# Side-chain swaps in a minibinder against a Thiohalocapsa host attachment protein

The target was a host attachment protein from Thiohalocapsa, possibly a single domain of it.

Target sequence: MKTWLIVTDAARARLYALADRSSPLEELQDLVHPAARLKGEEIESDRPGRAFDSHGEQRHAMEPSTQPKHEEAMHFAHEIADLLREGLDAHRFDQLCVIAPPQFMGLLRETMDDAVRRTVKGELVKDLTRESTDRIAAEAWAML

Starting minibinder: MKHRFSEEQVQSILNMADFFKNISDEKLRENLRAFYEEFKSDGGEPAHIDEEYFVEELFPLFKSGSLEEIREWLQQ

The predicted pose of the binder on its target:
């Protein structure tokens, strides 16, 4: 039984293979979604804003509060879903565990095709993308 | 009195229904708390809804209700 674990949020995904409880996780990929990170003002787009005071971002008038973030999250979820489907088609896993924060988990479930979704055997609704591999391993084995 | 969850919020939690039906009661409550906290941070607090109310009203709907009942509760 080959098991993959994906630990992800809307900006980063860490993919592992699980062998057994006595083996360390094998990191397969570490993806960072550039557009989610690049929305960034911390790029030189400016110095910050420096501080930034600038004009209250609310100047835009009530622009929809969620659109840009949700569009970027949707794009990343599709990238992850495609990666998982490619691995499934190549027979690199038989079951999948997913760790993601609430709304991104729901989005992943929506964007996975049925074949991938049926392989999901464990889900943990938390953002562990910044946690150590030891903590991630402990949570993964607790789901199984 | 609308609960004022966005359509994206509603759909994200509905996407969890099959999973929520198959986990323990304690884990379901824990997950519902996590959803409440994330929804609250997205755009303000839902009117008249605190965490315990959100969790305890949705818990039986995810255990034995339909997706339509859940959606209606979120959008009433």
């Amino acid at each position: 039984m080959k098991t993959w674990l994906i630990v992800t949020d809307a900006a980063r995904a860490r993919l592992y293979a699980l062998a057994d409880r006595s083996s360390p996780l094998e990191e397969l990929q570490d993806l960072v979604h550039p557009a989610a990170r690049l929305k960034g003002e911390e790029i030189e787009s400016d110095r910050p804003g420096r501080a930034f005071d600038s004009h209250g971002e609310q100047r835009h008038a009530m622009e929809p509060s969620t659109q840009p973030k949700h569009e970027e999250a949707m794009h990343f979820a599709h990238e992850i879903a495609d990666l998982l489907r490619e691995g499934l088609d190549a027979h690199r896993f038989d079951q999948l565990c997913v760790i993601a924060p609430p709304q991104f988990m729901g989005l992943l479930r929506e964007t996975m095709d049925d074949a991938v979704r049926r392989t999901v055997k464990g889900e943990l609704v938390k953002d562990l993308t910044r946690e150590s591999t030891d903590r991630i391993a402990a949570e993964a084995w607790a789901m199984l | 009195m609308k609960h004022r969850f966005s359509e994206e919020q509603v759909q994200s939690i509905l996407n969890m229904a099959d999973f929520f039906k198959n986990i323990s009661d304690e884990k379901l409550r824990e997950n519902l708390r996590a959803f409440y906290e994330e929804f609250k941070s997205d755009g303000g607090e839902p009117a008249h809804i605190d965490e315990e109310y959100f969790v305890e009203e949705l818990f039986p709907l995810f255990k034995s209700g339909s997706l339509e009942e859940i959606r209606e509760w979120l959008q009433q």

All structures and binding effects here are predictions, not measurements, and may be mistaken.

## Step 1: Glu8Phe

With Glu8Phe, in the binder's first helix, predicted affinity rose sharply. The glutamate had touched only the target's His70, whereas the phenylalanine kept that contact and also reached Gln103 and Leu107. An aromatic ring probably covered this partly nonpolar patch better than a carboxylate, which is costly to remove from water. The swap became part of the running best.

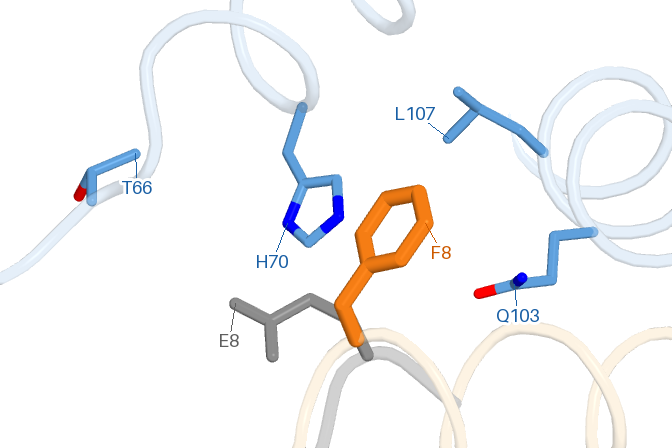
Glu8Phe, with the old side chain in gray, the new one in orange, and target residues Thr66, His70, Gln103 and Leu107 in blue. In every panel, a dashed line is a polar contact in that particular model; the text counts only contacts that most of the models share.

## Step 2: Phe19Leu

Further along helix 1, Phe19Leu left predicted affinity about where it was. Both side chains rested against the target's Glu123, suggesting that this contact did not need an aromatic ring. The running best kept Phe19.

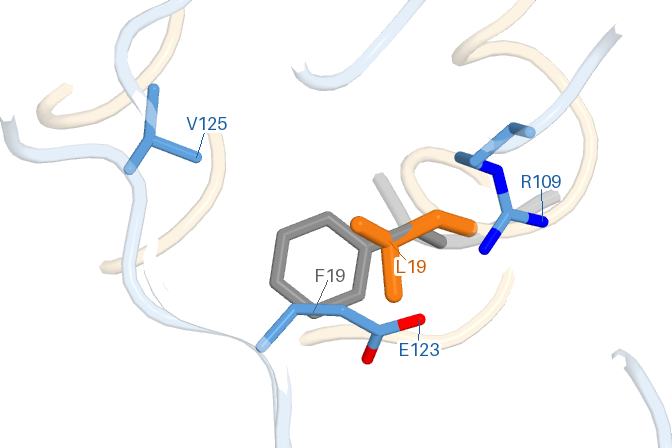
Phe19Leu beside target residues Arg109, Glu123 and Val125.

## Step 3: Phe35Trp

The modelled interface deteriorated with Phe35Trp in helix 2, and the swap was dropped. Phenylalanine had lain against the target's Pro102 and Gln103. Tryptophan stayed on Pro102 and hydrogen-bonded to Gln103, but the binder shifted, perhaps to accommodate the larger ring.

The binder's Gln9 and Ile13 gained contacts, and its Phe19 traded the target's Glu123 for Arg109. Meanwhile, the target's Gln103 lost its contact with binder Phe8 and a hydrogen bond with binder Glu38.

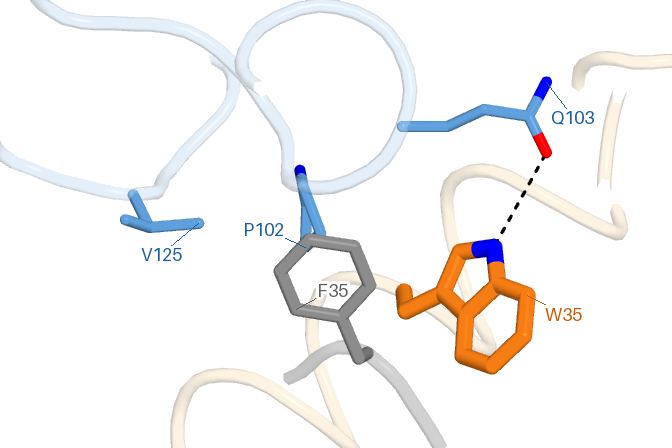
Phe35Trp with the target's Pro102, Gln103 and Val125.

## Step 4: Ile13Phe

Ile13Phe made the design much less likely to bind, by the model. Neither residue at this helix 1 position touched the target consistently, and the only gain was between binder Phe19 and target Val125, so the contacts did not explain the loss. The ring may have disturbed the binder's own packing. Ile13 stayed.

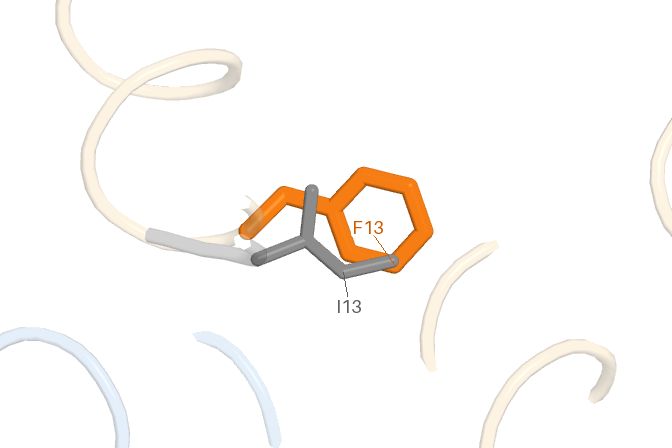
Ile13Phe, with no target residue near enough to be drawn.

## Step 5: Ser12Gln

Predicted affinity was essentially unchanged by Ser12Gln in helix 1. Serine had contacted only the target's Gln103, while glutamine also reached Gly106 and Leu107 and hydrogen-bonded to the Leu107 backbone. However, the binder's Phe8 lost its contact with target Gln103, which may have offset the gains. The swap was not kept.

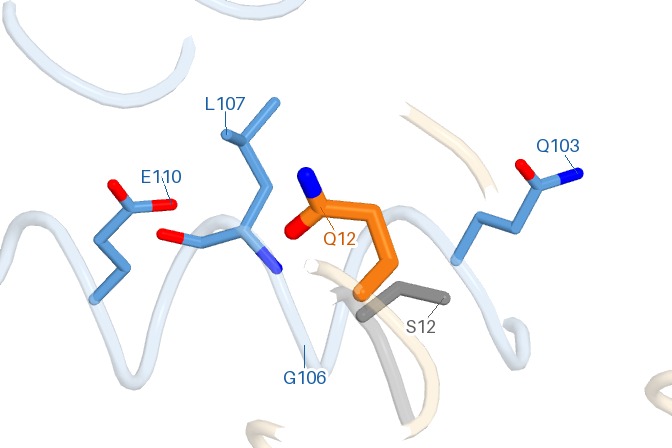
Ser12Gln among target residues Gln103, Gly106, Leu107 and Glu110.

## Step 6: Phe35Tyr

Predicted affinity fell steeply with Phe35Tyr. The tyrosine still leaned on the target's Pro102 and formed a hydrogen bond to its backbone, but the contact with Gln103 disappeared. Burying a hydroxyl means stripping water from it, and the new bond may not have repaid that cost and the lost packing. The running best retained Phe35.

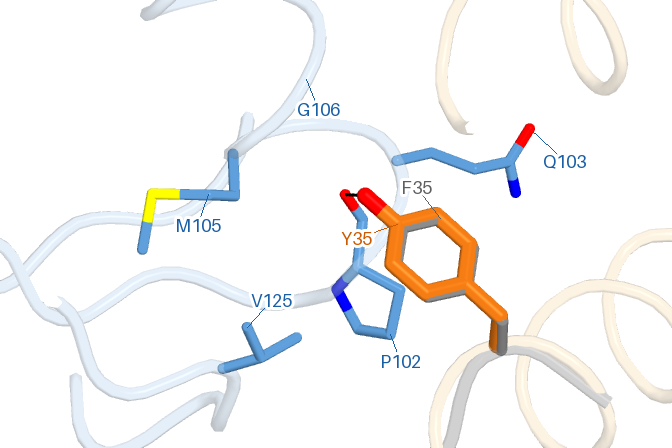
Phe35Tyr with target residues Pro102, Gln103, Met105, Gly106 and Val125.

## Step 7: Phe39His

Phe39His, in helix 2, was expected to reduce affinity greatly and was discarded. Phenylalanine had sat against the target's Gln103, but the histidine variant could not be placed reliably on the target, leaving no new contacts to interpret. A smaller, more polar ring may have given less support to the interface or to the binder's fold.

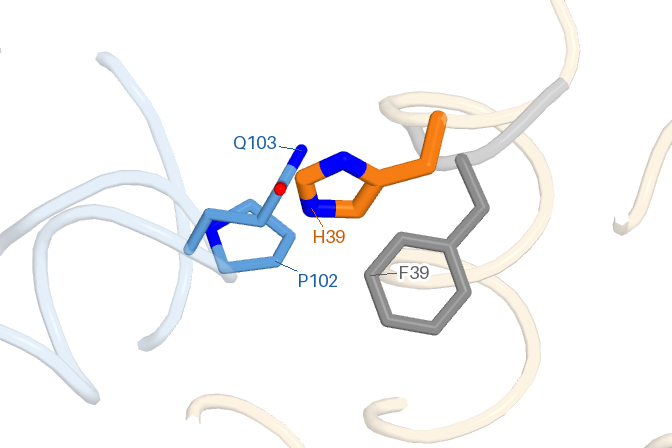
Phe39His overlaid on the earlier design's pose, near the target's Pro102 and Gln103.

## Step 8: Phe35Asp

By the model, the Phe35Asp variant was far less likely to bind than the running best. No dependable bound arrangement emerged for it. A short, charged side chain was presumably a poor substitute for the ring that had covered the target's Pro102 and Gln103. The swap was set aside.

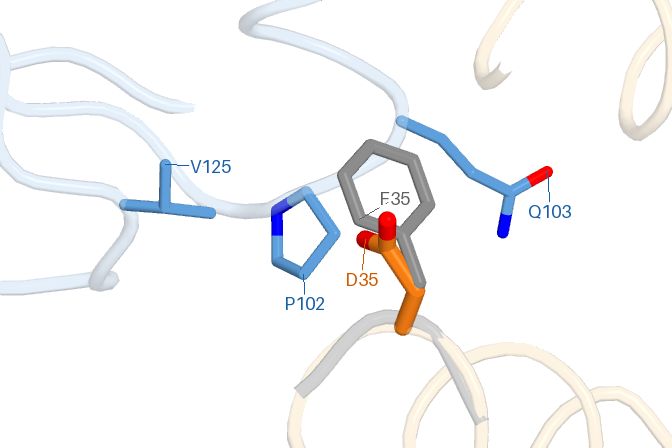
Phe35Asp superimposed on the earlier design's pose, with target residues Pro102, Gln103 and Val125.

## Step 9: Asn15Asp

With Asn15Asp in helix 1, predicted affinity was much lower. Asparagine had hydrogen-bonded to the target's Glu110 and to the backbone of Gly106. Aspartate lost both bonds, although it still touched Gly106 and its own backbone still bonded to the target's Arg109.

The two side chains are nearly the same shape, but aspartate lacks the amide donor, and here it brought a negative charge close to Glu110. Both effects probably contributed. Asn15 was retained.

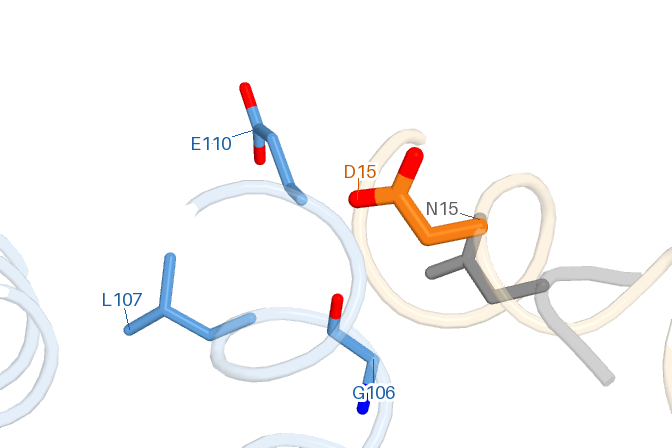
Asn15Asp next to the target's Gly106, Leu107 and Glu110.

## Step 10: Ala34His

Ala34His, in helix 2, caused the modelled interface to deteriorate badly. Alanine had only grazed the target's Pro102, and histidine made a hydrogen bond to the backbone of target Val125. That contact did not account for the decline, though fitting a bulky polar ring there may have been costly. The running best kept Ala34.

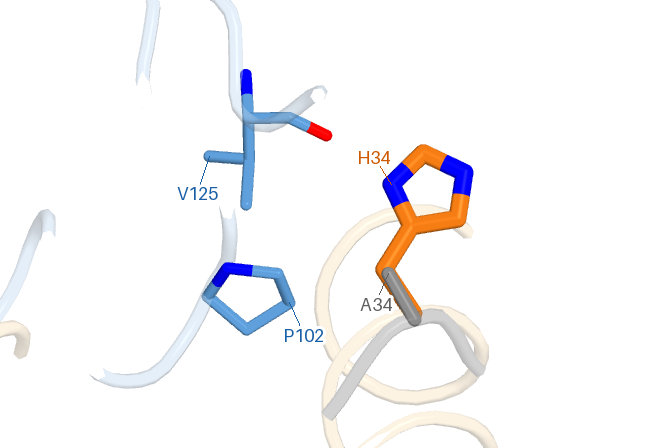
Ala34His alongside target residues Pro102 and Val125.

## Step 11: Asp42Gln

Asp42Gln, also in helix 2, made no appreciable difference to predicted affinity. Glutamine preserved the hydrogen bond to the target's Gln103 but gave up the aspartate's salt bridge with Lys69, and binder Glu38 lost a hydrogen bond to Gln103. Those links apparently added little, as is common when water competes for polar groups. Asp42 remained.

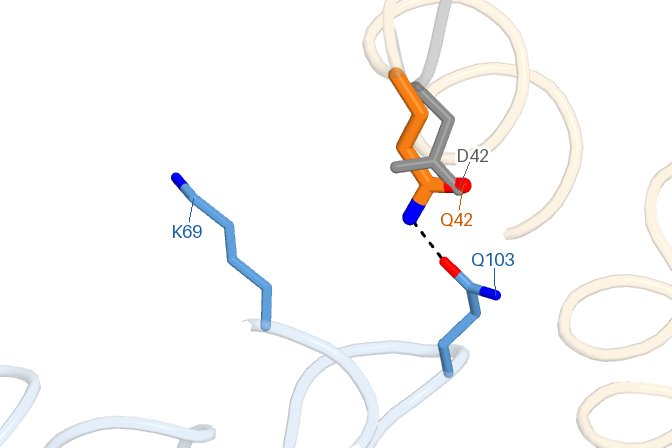
Asp42Gln with the target's Lys69 and Gln103.

## Step 12: Phe8Lys

Predicted affinity fell a long way with Phe8Lys, so the phenylalanine stayed. Lysine touched the target's His70 but not Gln103 or Leu107, just like the original glutamate. Since both charges fared much worse than phenylalanine, the patch seemed to favor a broad nonpolar surface over a charge of either sign.

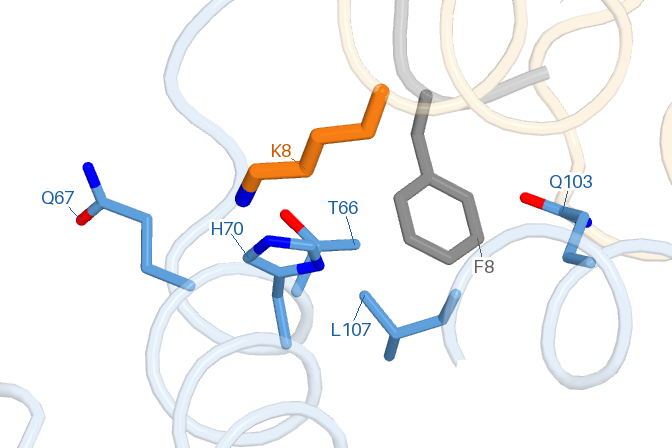
Phe8Lys among target residues Thr66, Gln67, His70, Gln103 and Leu107.

## Step 13: Gln11Arg

The modelled interface improved with Gln11Arg in helix 1. Glutamine had scarcely reached the target's Glu110, whereas arginine lay against both Met74 and Glu110 and formed a salt bridge with the latter. Its length and positive charge probably both helped, supplying packing and a partner for the carboxylate. The running best now carried Glu8Phe/Gln11Arg.

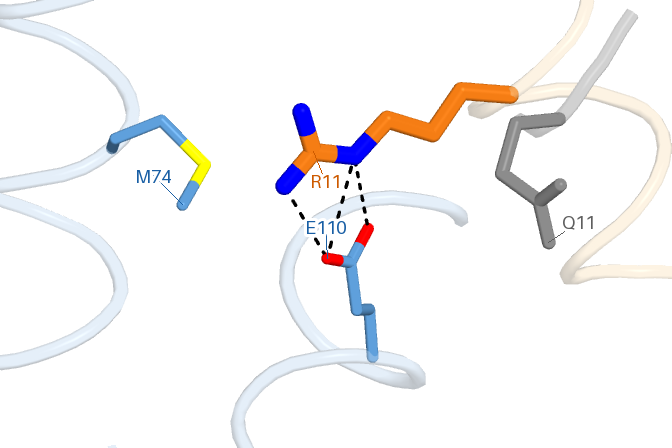
Gln11Arg beside the target's Met74 and Glu110.

## Step 14: Phe35Trp with Arg11 present

Repeated on the new running best, Phe35Trp gave far lower predicted affinity. This time tryptophan touched the target's Pro102 and Gln103, as phenylalanine had, and binder Asp42 gained a salt bridge to target Lys69 and a hydrogen bond to His70. The contacts left the loss unexplained, although both tryptophan results were consistent with an oversized ring. Phe35 stayed in place.

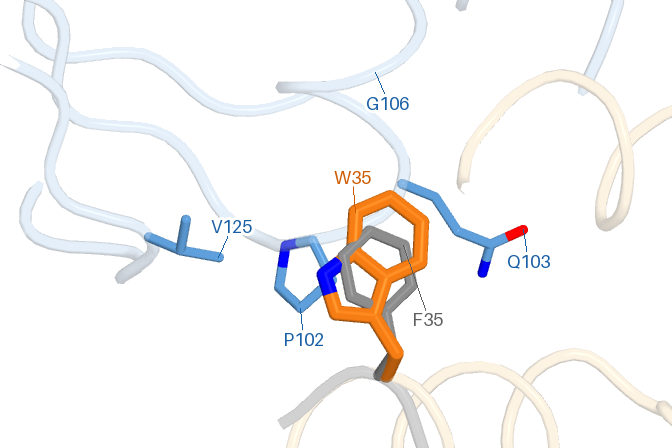
Phe35Trp with target residues Pro102, Gln103, Gly106 and Val125.

## Step 15: Ser12Ile

Ser12Ile left the design about as likely to bind, by the model, and was not adopted. Isoleucine added the target's Gly106 and Leu107 to the existing Gln103 contact, and binder Asp42 picked up links to target Lys69 and His70.

In exchange, binder Phe8 lost touch with target Gln103, binder Met16 lost target Gly106, and binder Glu38 lost a hydrogen bond to Gln103. As with glutamine, a larger residue here seemed to gain contacts at its neighbors' expense.

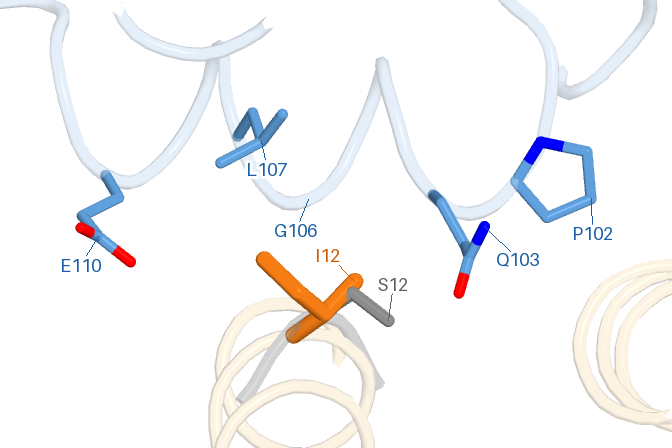
Ser12Ile amid the target's Pro102, Gln103, Gly106, Leu107 and Glu110.

## Step 16: Ser6Glu

Predicted affinity held level with Ser6Glu, in the loop before helix 1. Neither side chain made a lasting contact with the target, which probably explained why the added charge mattered so little. The running best kept Ser6.

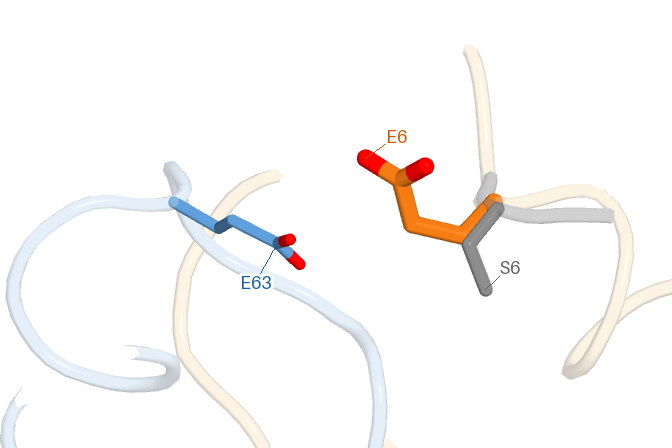
Ser6Glu with the target's Glu63.

## The final design: Glu8Phe/Gln11Arg

The best design overall carried Glu8Phe/Gln11Arg. Its predicted affinity was far higher than that of the starting minibinder, and its interface was modelled with confidence.

Final sequence: MKHRFSEFQVRSILNMADFFKNISDEKLRENLRAFYEEFKSDGGEPAHIDEEYFVEELFPLFKSGSLEEIREWLQQ

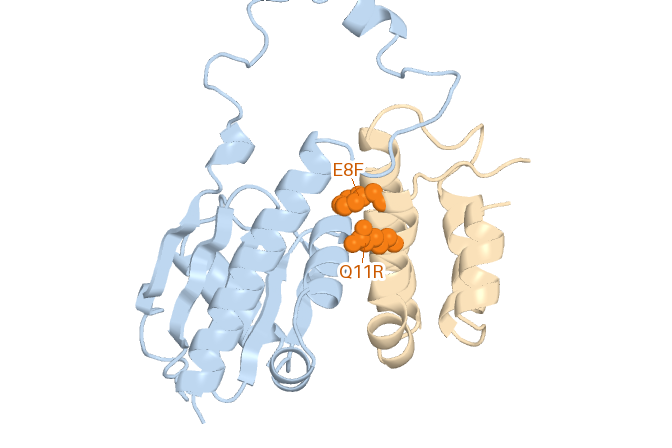
The whole final complex, with the target in pale blue, the binder in pale orange, and the Glu8Phe/Gln11Arg side chains as orange spheres.

## What this target wants from a binder

The predictions favored two binder helices covering the target from Pro102 to Glu110. On helix 1, they preferred phenylalanine at position 8, against the target's His70, Gln103 and Leu107, and a long, positive side chain at position 11, reaching Met74 and Glu110. Position 15 did better with a neutral amide able to donate hydrogen bonds to the target's Gly106 and Glu110. On helix 2, phenylalanine was favored at position 35, over the target's Pro102 and Gln103, and at position 39, against Gln103.

The binder's Met16, Asn31 and Glu38 also contacted the target but were never varied, so their preferences remained unknown. Positions 6, 12, 19 and 42 tolerated the swaps tried without benefiting.

The predictions argued against a charge at binder position 8, an acid at 15, bulky rings at 13 or 34, histidine at 39, and a larger or more polar residue at 35. An extra hydrogen bond or contact was not enough by itself: the swaps that raised predicted affinity added complementary contacts while leaving the existing ones intact.